Mutations in a minibinder against a dinitrogenase iron-molybdenum cofactor biosynthesis protein

The target, a dinitrogenase iron-molybdenum cofactor biosynthesis protein from Euryarchaeota: MIVCIPSRGSTADSQMDDRFGRAPYFAFFDTDTNSVRVEQNPHAGGSGGVGPMAAQFLVKNNVQILIAPRLGGNADEALKASGITVIMQNPDVTVQAAYNAWKANPENNS

The starting design, a minibinder of 78 residues: NQGGGGDGGDDDVMTPETERIMMNLAILHVRKLAAELPLSKRTRSFVKRLLRAAPSFKTAKEARRKEDKFLRLLREDQ

Predicted complex (target, then binder):
């Protein structure tokens, strides 16, 4: 499955971003291979509705799980409507560290 | 009062375009689950009516309410 994490930079060593809809990058981990690709967020500079647009982008990339800092409002509703599971993570970590922490949780080893 | 939402609070302004995106996300989720999982006759009928009505939904809230009812029916089927 695909796990998404918002990123300040273009690599998994980048800090996790503290935003969702306006994060400059999204990292996509494949849990079967533990490989990662990082893509620019095409909607980061938008004038409004960036949360729902980012959720649409995540659906297009087959995301099942988003690891993100706090969400609210329309972003949260769009992710719920999409069936994407949101897992809260304090963003004071790298993207790779956030993924490793999620992967190490026994409830995620099925 | 701002509470620390990621994109500047708990609400963005809802444009007609973003409203349609949110409606379409809900409808797509229903369609995907209905294609992947076994459904009772009652749930299949509900999905058929939902998908037929979907072009006339006016708000994301309406689409989400229909999606939530589908998810409840789906849980009962399992």
């Amino acid at each position: 499955m695909i796990v998404c994490i918002p990123s300040r930079g273009s690599t998994a060593d980048s800090q996790m971003d503290d935003r969702f809809g306006r994060a400059p990058y999204f990292a996509f981990f494949d849990t079967d291979t533990n490989s990662v690709r990082v893509e620019q967020n095409p909607h980061a500079g938008g004038s409004g509705g960036v949360g729902p647009m980012a959720a649409q982008f995540l659906v297009k990339n087959n995301v099942q799980i988003l690891i993100a800092p706090r969400l609210g409002g329309n972003a949260d509703e769009a992710l719920k409507a999409s069936g994407i599971t949101v897992i809260m993570q304090n963003p004071d970590v790298t993207v790779q560290a956030a993924y490793n922490a999620w992967k190490a949780n026994p409830e995620n080893n099925s | 009062n701002q509470g620390g939402g990621g994109d500047g609070g708990d609400d963005d302004v809802m444009t007609p375009e973003t409203e349609r995106i949110m409606m379409n996300l809900a409808i797509l989720h229903v369609r995907k689950l209905a294609a992947e999982l076994p459904l009772s006759k009652r749930t299949r009928s509900f999905v058929k009516r939902l998908l037929r009505a979907a072009p006339s939904f006016k708000t994301a809230k309406e689409a989400r309410r229909k999606e939530d009812k589908f998810l409840r029916l789906l849980r009962e089927d399992q």

The target site comprises two helical stretches, P52 to V59 and G73 to S82, and their neighboring loops. The binder's first helix lies across it, presenting T18, I21, M22, L25 and H29. Its third helix contributes R64 and E67, and a loop near its N terminus reaches target N74.

All complexes described here are computer models, and the binding outcomes are predicted from them rather than measured. Each trial mutates the parent sequence, meaning the best design so far, and is judged against it.

Trial 1 changes D to E at position 12, a loop residue whose backbone forms a hydrogen bond with target N74. Predicted binding is essentially unchanged, and the mutation is not kept. The glutamate only grazes N74, which suggests that this particular hydrogen bond is dispensable.

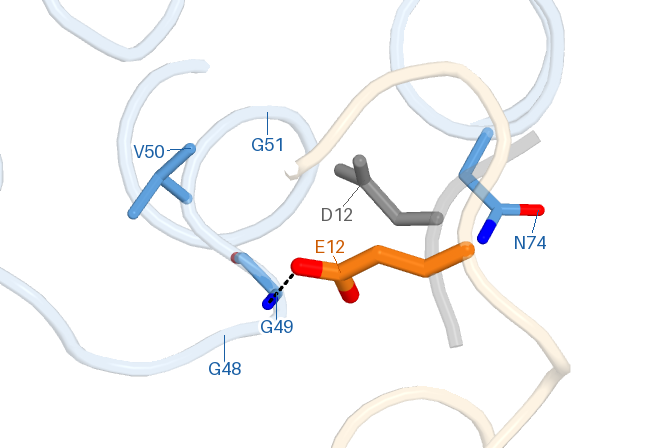
D to E at position 12, with the old side chain in gray, the new one in orange, and target G48 to G51 and N74 in blue. Throughout, dashed lines are the polar contacts of just the one model drawn; the text goes by what most predictions agree on, which may be fewer bonds.

Trial 2 pairs D to N at position 12 with E to L at position 17. Binder D12 bonds to target N74, while E17, in the first helix, brushes target M53. The pair is expected to hurt and is dropped. The binder shifts, its V13 takes over the bond to N74, and its I21 meets M53, but both new residues make only faint contact. These changes do not clearly explain the loss.

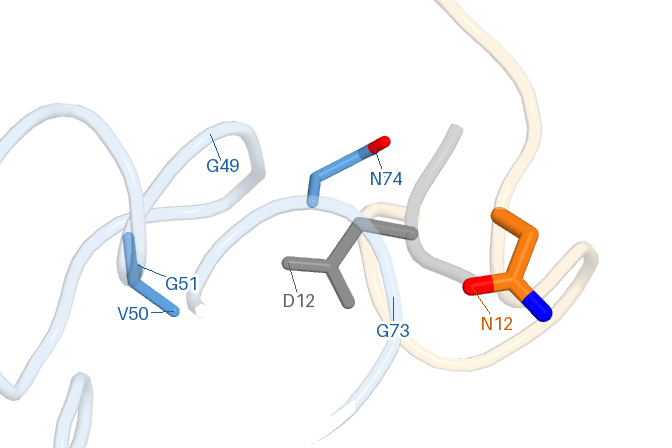
D to N at position 12, near target G49, V50, G51, G73 and N74.

Trial 3 combines G to P at position 3, a loop position without lasting target contact, and R to L at position 64, where arginine forms a salt bridge with target E77 and rests against K80 and A81. The result is a predicted gain, and this becomes the parent sequence. Leucine lies against E77 and A81, while proline stays free of the target. The binder repositions: its V13 replaces D12 in bonding to target N74, its D7 and I21 reach target R19 and M53, and its M22 leaves target P52. Either a stiffer loop or the altered helix contact could be responsible.

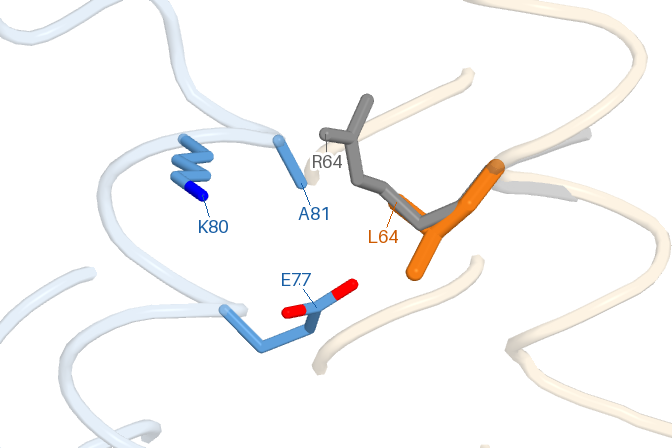
R to L at position 64, beside target E77, K80 and A81.

Trial 4 introduces E to K at position 17 and E to P at position 67. These glutamates contact target M53 and A81, respectively. The predicted loss is large, and the parent sequence stands. The model cannot place the variant reliably. Proline lacks the backbone hydrogen needed within a helix and may disrupt the third one, although the charge reversal could also contribute.

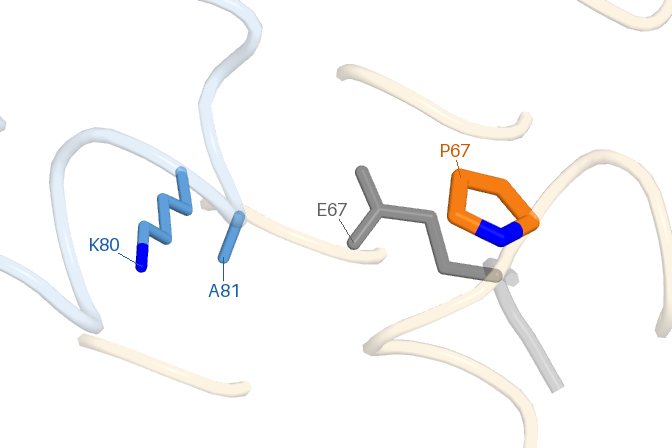
E to P at position 67, with target K80 and A81.

Trial 5 changes M to I at position 22, where methionine extends from the first helix to target N74, E77 and A78. By the model, this design is more likely to bind, and it is carried forward. Isoleucine retains E77 and A78 but no longer reaches N74. A compact, less flexible hydrophobic side chain probably fits better where the two helices come close.

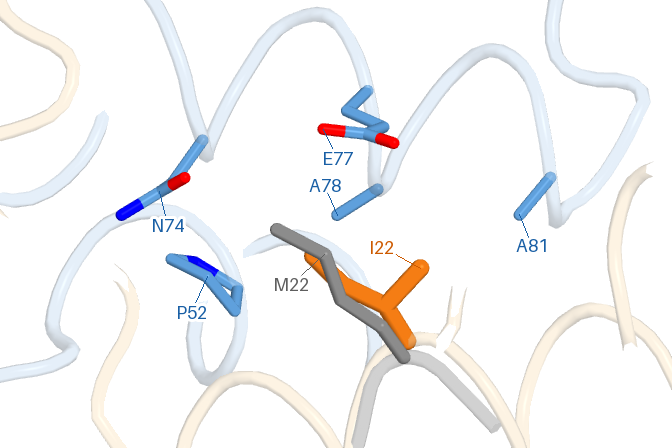
M to I at position 22, among target P52, N74, E77, A78 and A81.

Trial 6 makes two mutations, K to V at position 32 and E to V at position 67. The lysine, in the first helix, skims target V59, and the glutamate leans on target A81. Together they are expected to hurt, so neither is retained. Neither valine holds a contact with the target. Valine may be too short to reach it, and is also less suited to helices than the residues it replaces.

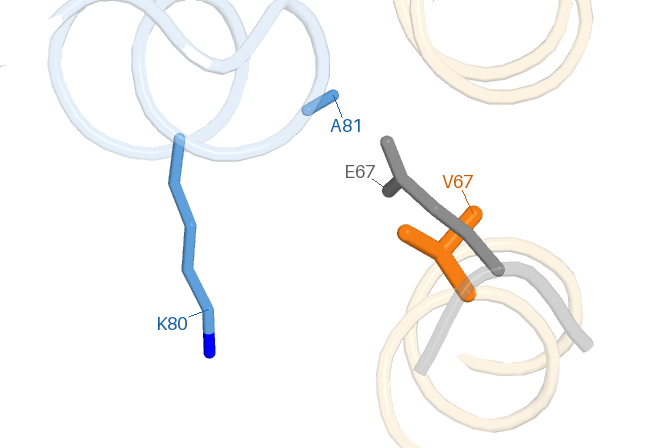
E to V at position 67, with target K80 and A81.

Trial 7 changes G to D at position 8, a loop residue with no consistent partner on the target. The prediction stays about level, and glycine remains. Aspartate makes glancing contact with target F20, G21, R22, L71 and G72, apparently too loosely for its charge to gain much from the arginine.

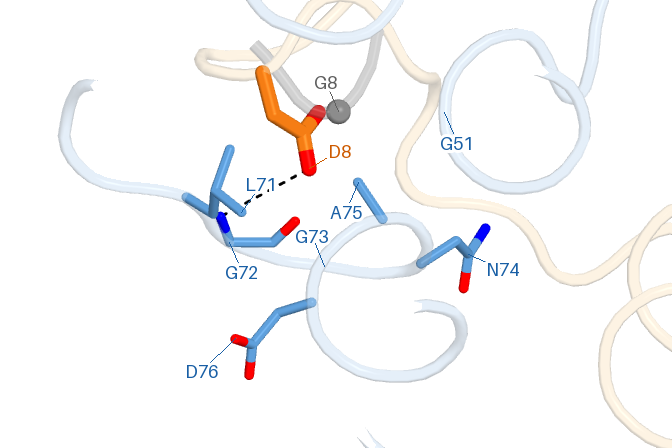
G to D at position 8, with target G51 and L71 to D76.

Trial 8 joins I to Y at position 22 with L to W at position 28, both in the first helix. The isoleucine sits against target E77 and A78, and the leucine just reaches target V59. The variant is far less likely to bind, by the model, and is discarded. No dependable binding arrangement emerges. Tyrosine may be too bulky for the space beside A78, but its effect cannot be separated from that of tryptophan.

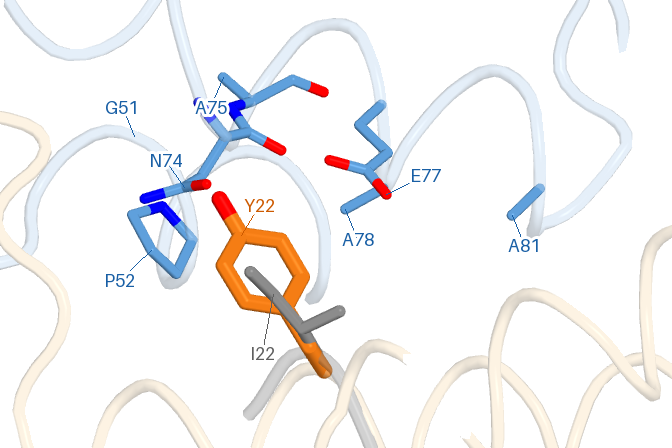
I to Y at position 22, with target residues including P52, N74, E77 and A78.

Trial 9 changes N to D at position 24, a first-helix residue that does not engage the target. The mutation is predicted to be neutral and is not adopted. Aspartate also stays out of the interface, which probably explains why the added charge matters little.

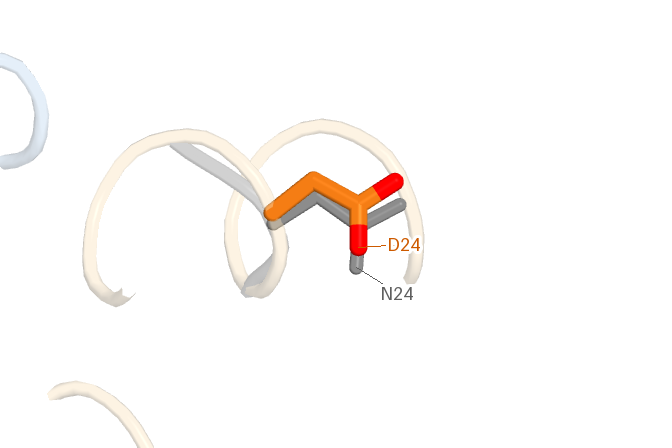
N to D at position 24, with no target residue close enough to draw.

Trial 10 reverses a loop charge with D to K at position 10, where aspartate lightly touches target V50, G51, P52 and N74. Expected binding hardly moves, leaving the parent sequence in place. The binder shifts, and lysine finds no lasting partner. The original light contacts seem to contribute little.

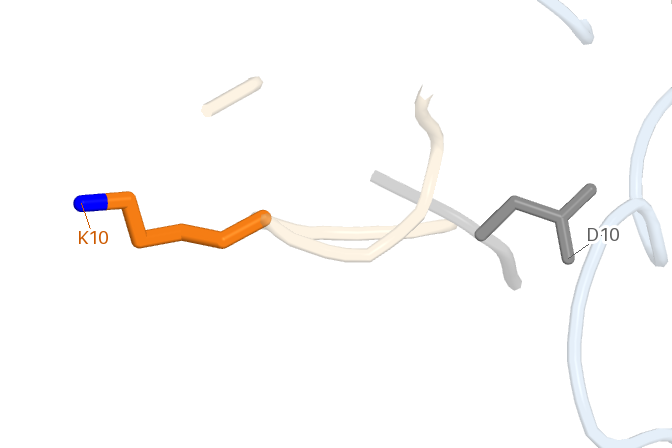
D to K at position 10, with the old binder laid onto the new pose and no target residue near enough to draw.

Trial 11 combines D to N at position 10, the same lightly engaged loop residue, with H to Y at position 29, whose ring lies against target S82 and G83. The model indicates neither gain nor loss, and the pair is not kept. Asparagine makes no stable contact, while tyrosine preserves those of histidine. As the binder moves, its D11 gains a salt bridge to target R22 and contact with V50, its D12 meets target G73, and its I22 leaves target E77. Either ring appears acceptable at position 29.

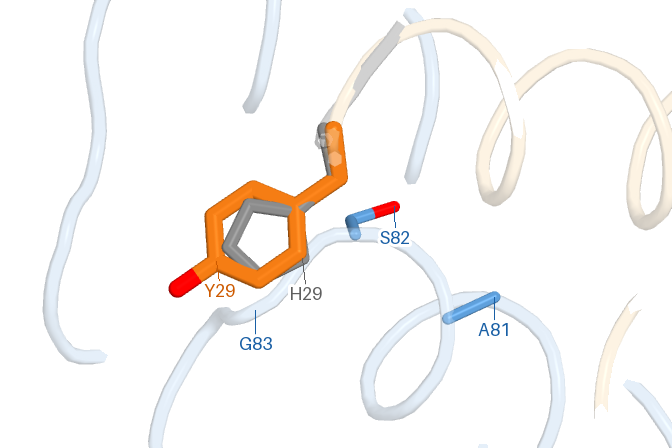
H to Y at position 29, beside target A81, S82 and G83.

Trial 12 changes E to Y at position 67, which rests on target A81. This brings a predicted loss, and glutamate stays. Tyrosine keeps the contact and adds a hydrogen bond to the A81 backbone. Binder D10 also bonds to the backbone of target G21, but binder L64 loses target E77. The large ring may displace the third helix at a cost the new bonds do not repay.

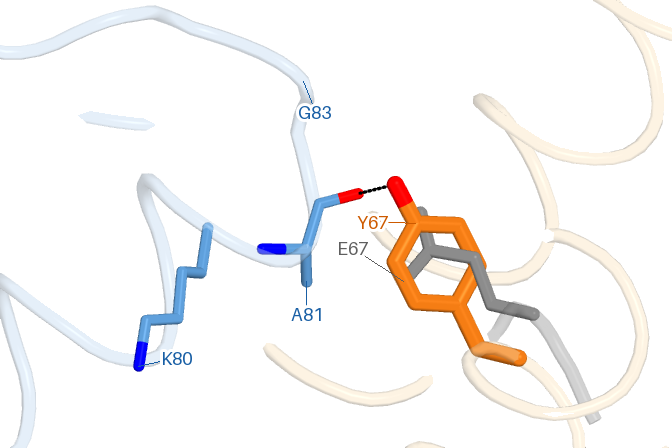
E to Y at position 67, near target K80, A81 and G83.

Trial 13 introduces L to Y at position 25 and K to E at position 32. The leucine sits between target Q56 and A78, and the lysine grazes target V59. The mutations are expected to hurt severely and are rejected. The model settles on no reliable complex. Tyrosine plausibly crowds the space between the target helices, although the charge reversal cannot be excluded as a cause.

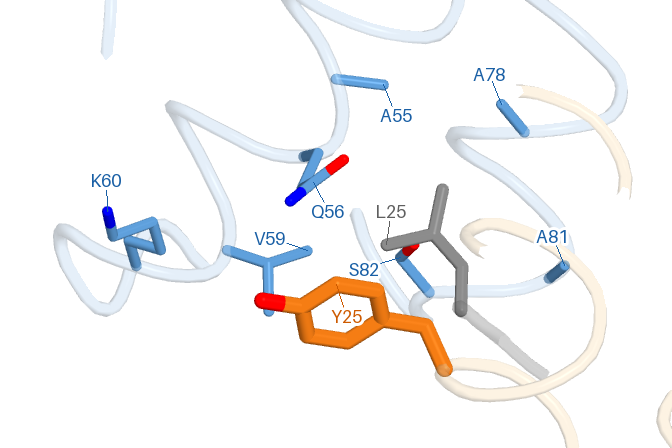
L to Y at position 25, with target residues including A55, Q56, V59, A78 and S82.

Trial 14 alters the third helix with L to R at position 64 and E to Q at position 67. The leucine contacts target E77 and A81, and the glutamate also touches A81. The combination is expected to help and becomes the parent sequence. Arginine restores the salt bridge to E77 and lies along target K80 and A81, while glutamine keeps the A81 contact and hydrogen-bonds to its backbone. Binder L25 gains target A81 and S82, and the backbone of binder G8 bonds to target R22. Unlike glutamate, glutamine can donate a hydrogen bond to a backbone carbonyl. That bond and the charge pairing may both contribute, but neither mutation is tested alone.

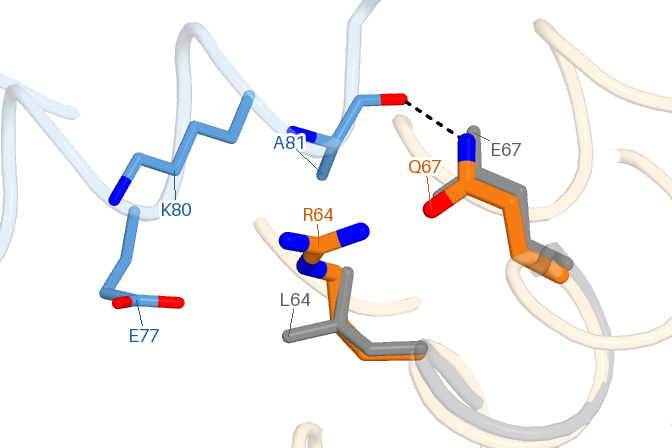
L to R at position 64 and E to Q at position 67, with target E77, K80 and A81.

Trial 15 applies N to D at position 24 to the new parent sequence, where asparagine still has no target partner. The predicted effect is negligible, and asparagine is retained. Aspartate remains outside the interface, and a new hydrogen bond from binder D12 to the backbone of target N74 brings no evident benefit.

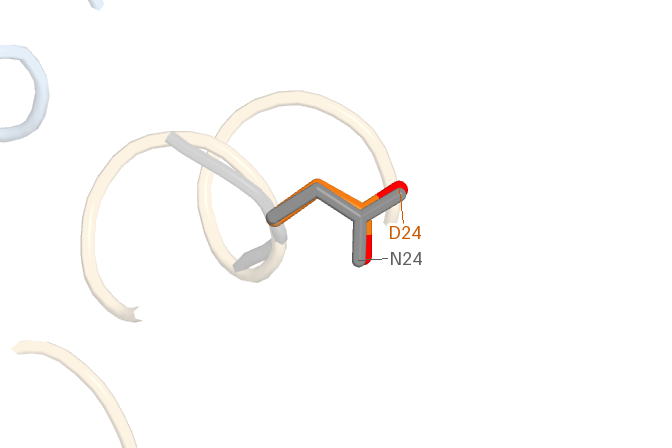
N to D at position 24, with no target residue within drawing range.

Trial 16 pairs D to H at position 10 with V to A at position 13. The aspartate now rests on target G72 and bonds to its backbone, while the valine's backbone bonds to target N74. By the model, the variant is about as likely to bind, so the parent sequence stays. Histidine loses the G72 contact, and the bond from binder G8 to target R22 disappears. Alanine keeps the N74 bond, presumably because it needs only the main chain.

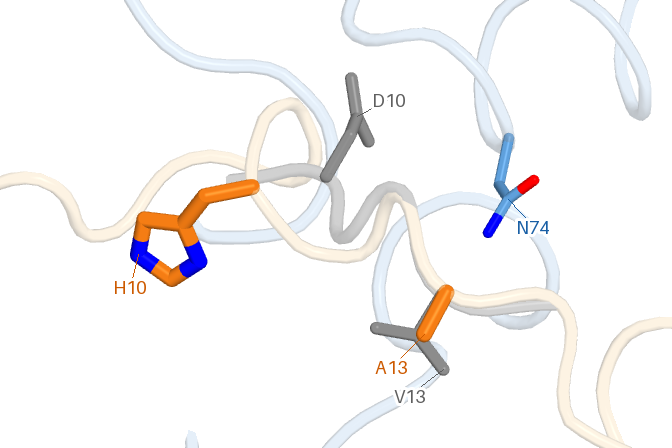
D to H at position 10 and V to A at position 13 near target N74, with the old binder laid onto the new pose.

Trial 17 combines I to F at position 22, which contacts target A78, with H to F at position 29, which contacts target S82 and G83. A large predicted loss follows, and neither is kept. Binder F22 touches target P52, N74, E77 and A78, and F29 retains the histidine's partners. However, binder G8, T18 and R64 lose their contacts with target R22, N74 and A81, respectively. A ring at position 22 may wedge the surfaces apart, consistent with trial 8, though both trials include a second mutation.

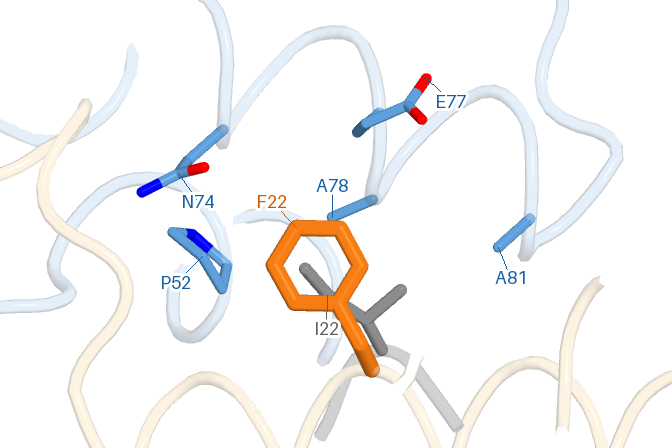
I to F at position 22, among target P52, N74, E77, A78 and A81.

The best design overall comes from trial 14: NQPGGGDGGDDDVMTPETERIIMNLAILHVRKLAAELPLSKRTRSFVKRLLRAAPSFKTAKEARRKQDKFLRLLREDQ

It differs from the start by G to P at position 3, M to I at position 22 and E to Q at position 67. By the model, it is far more likely to bind than the starting design, and its interface is predicted with confidence.

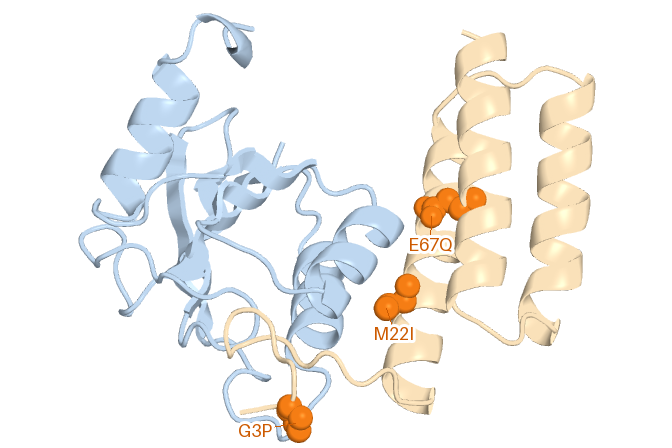
The final complex, with the target in pale blue, the binder in pale orange and the side chains that differ from the start as orange spheres.

The predictions favor a binder helix that presents modestly sized, largely hydrophobic side chains to this target. Binder T18 and I21 cover target P52, binder I22 meets target A78, and binder L25 spans target Q56, V59, A78, A81 and S82. Histidine, or apparently tyrosine, suits position 29. On the third helix, the favored pair is arginine at 64, opposite target E77, and glutamine at 67, bonding to the backbone of target A81, although leucine at 64 also appears in an improved design. The binder loop from G8 to V13 supplies hydrogen bonds, largely involving backbone atoms, and tolerates several substitutions, while position 24 accepts aspartate.

The predictions disfavor tyrosine at binder position 67. With less certainty, because the mutations come in pairs, they also argue against aromatic residues at 22 and 25 and against proline or valine at 67. Overall, they favor a close fit along the target helices over bulkier side chains that merely add contacts.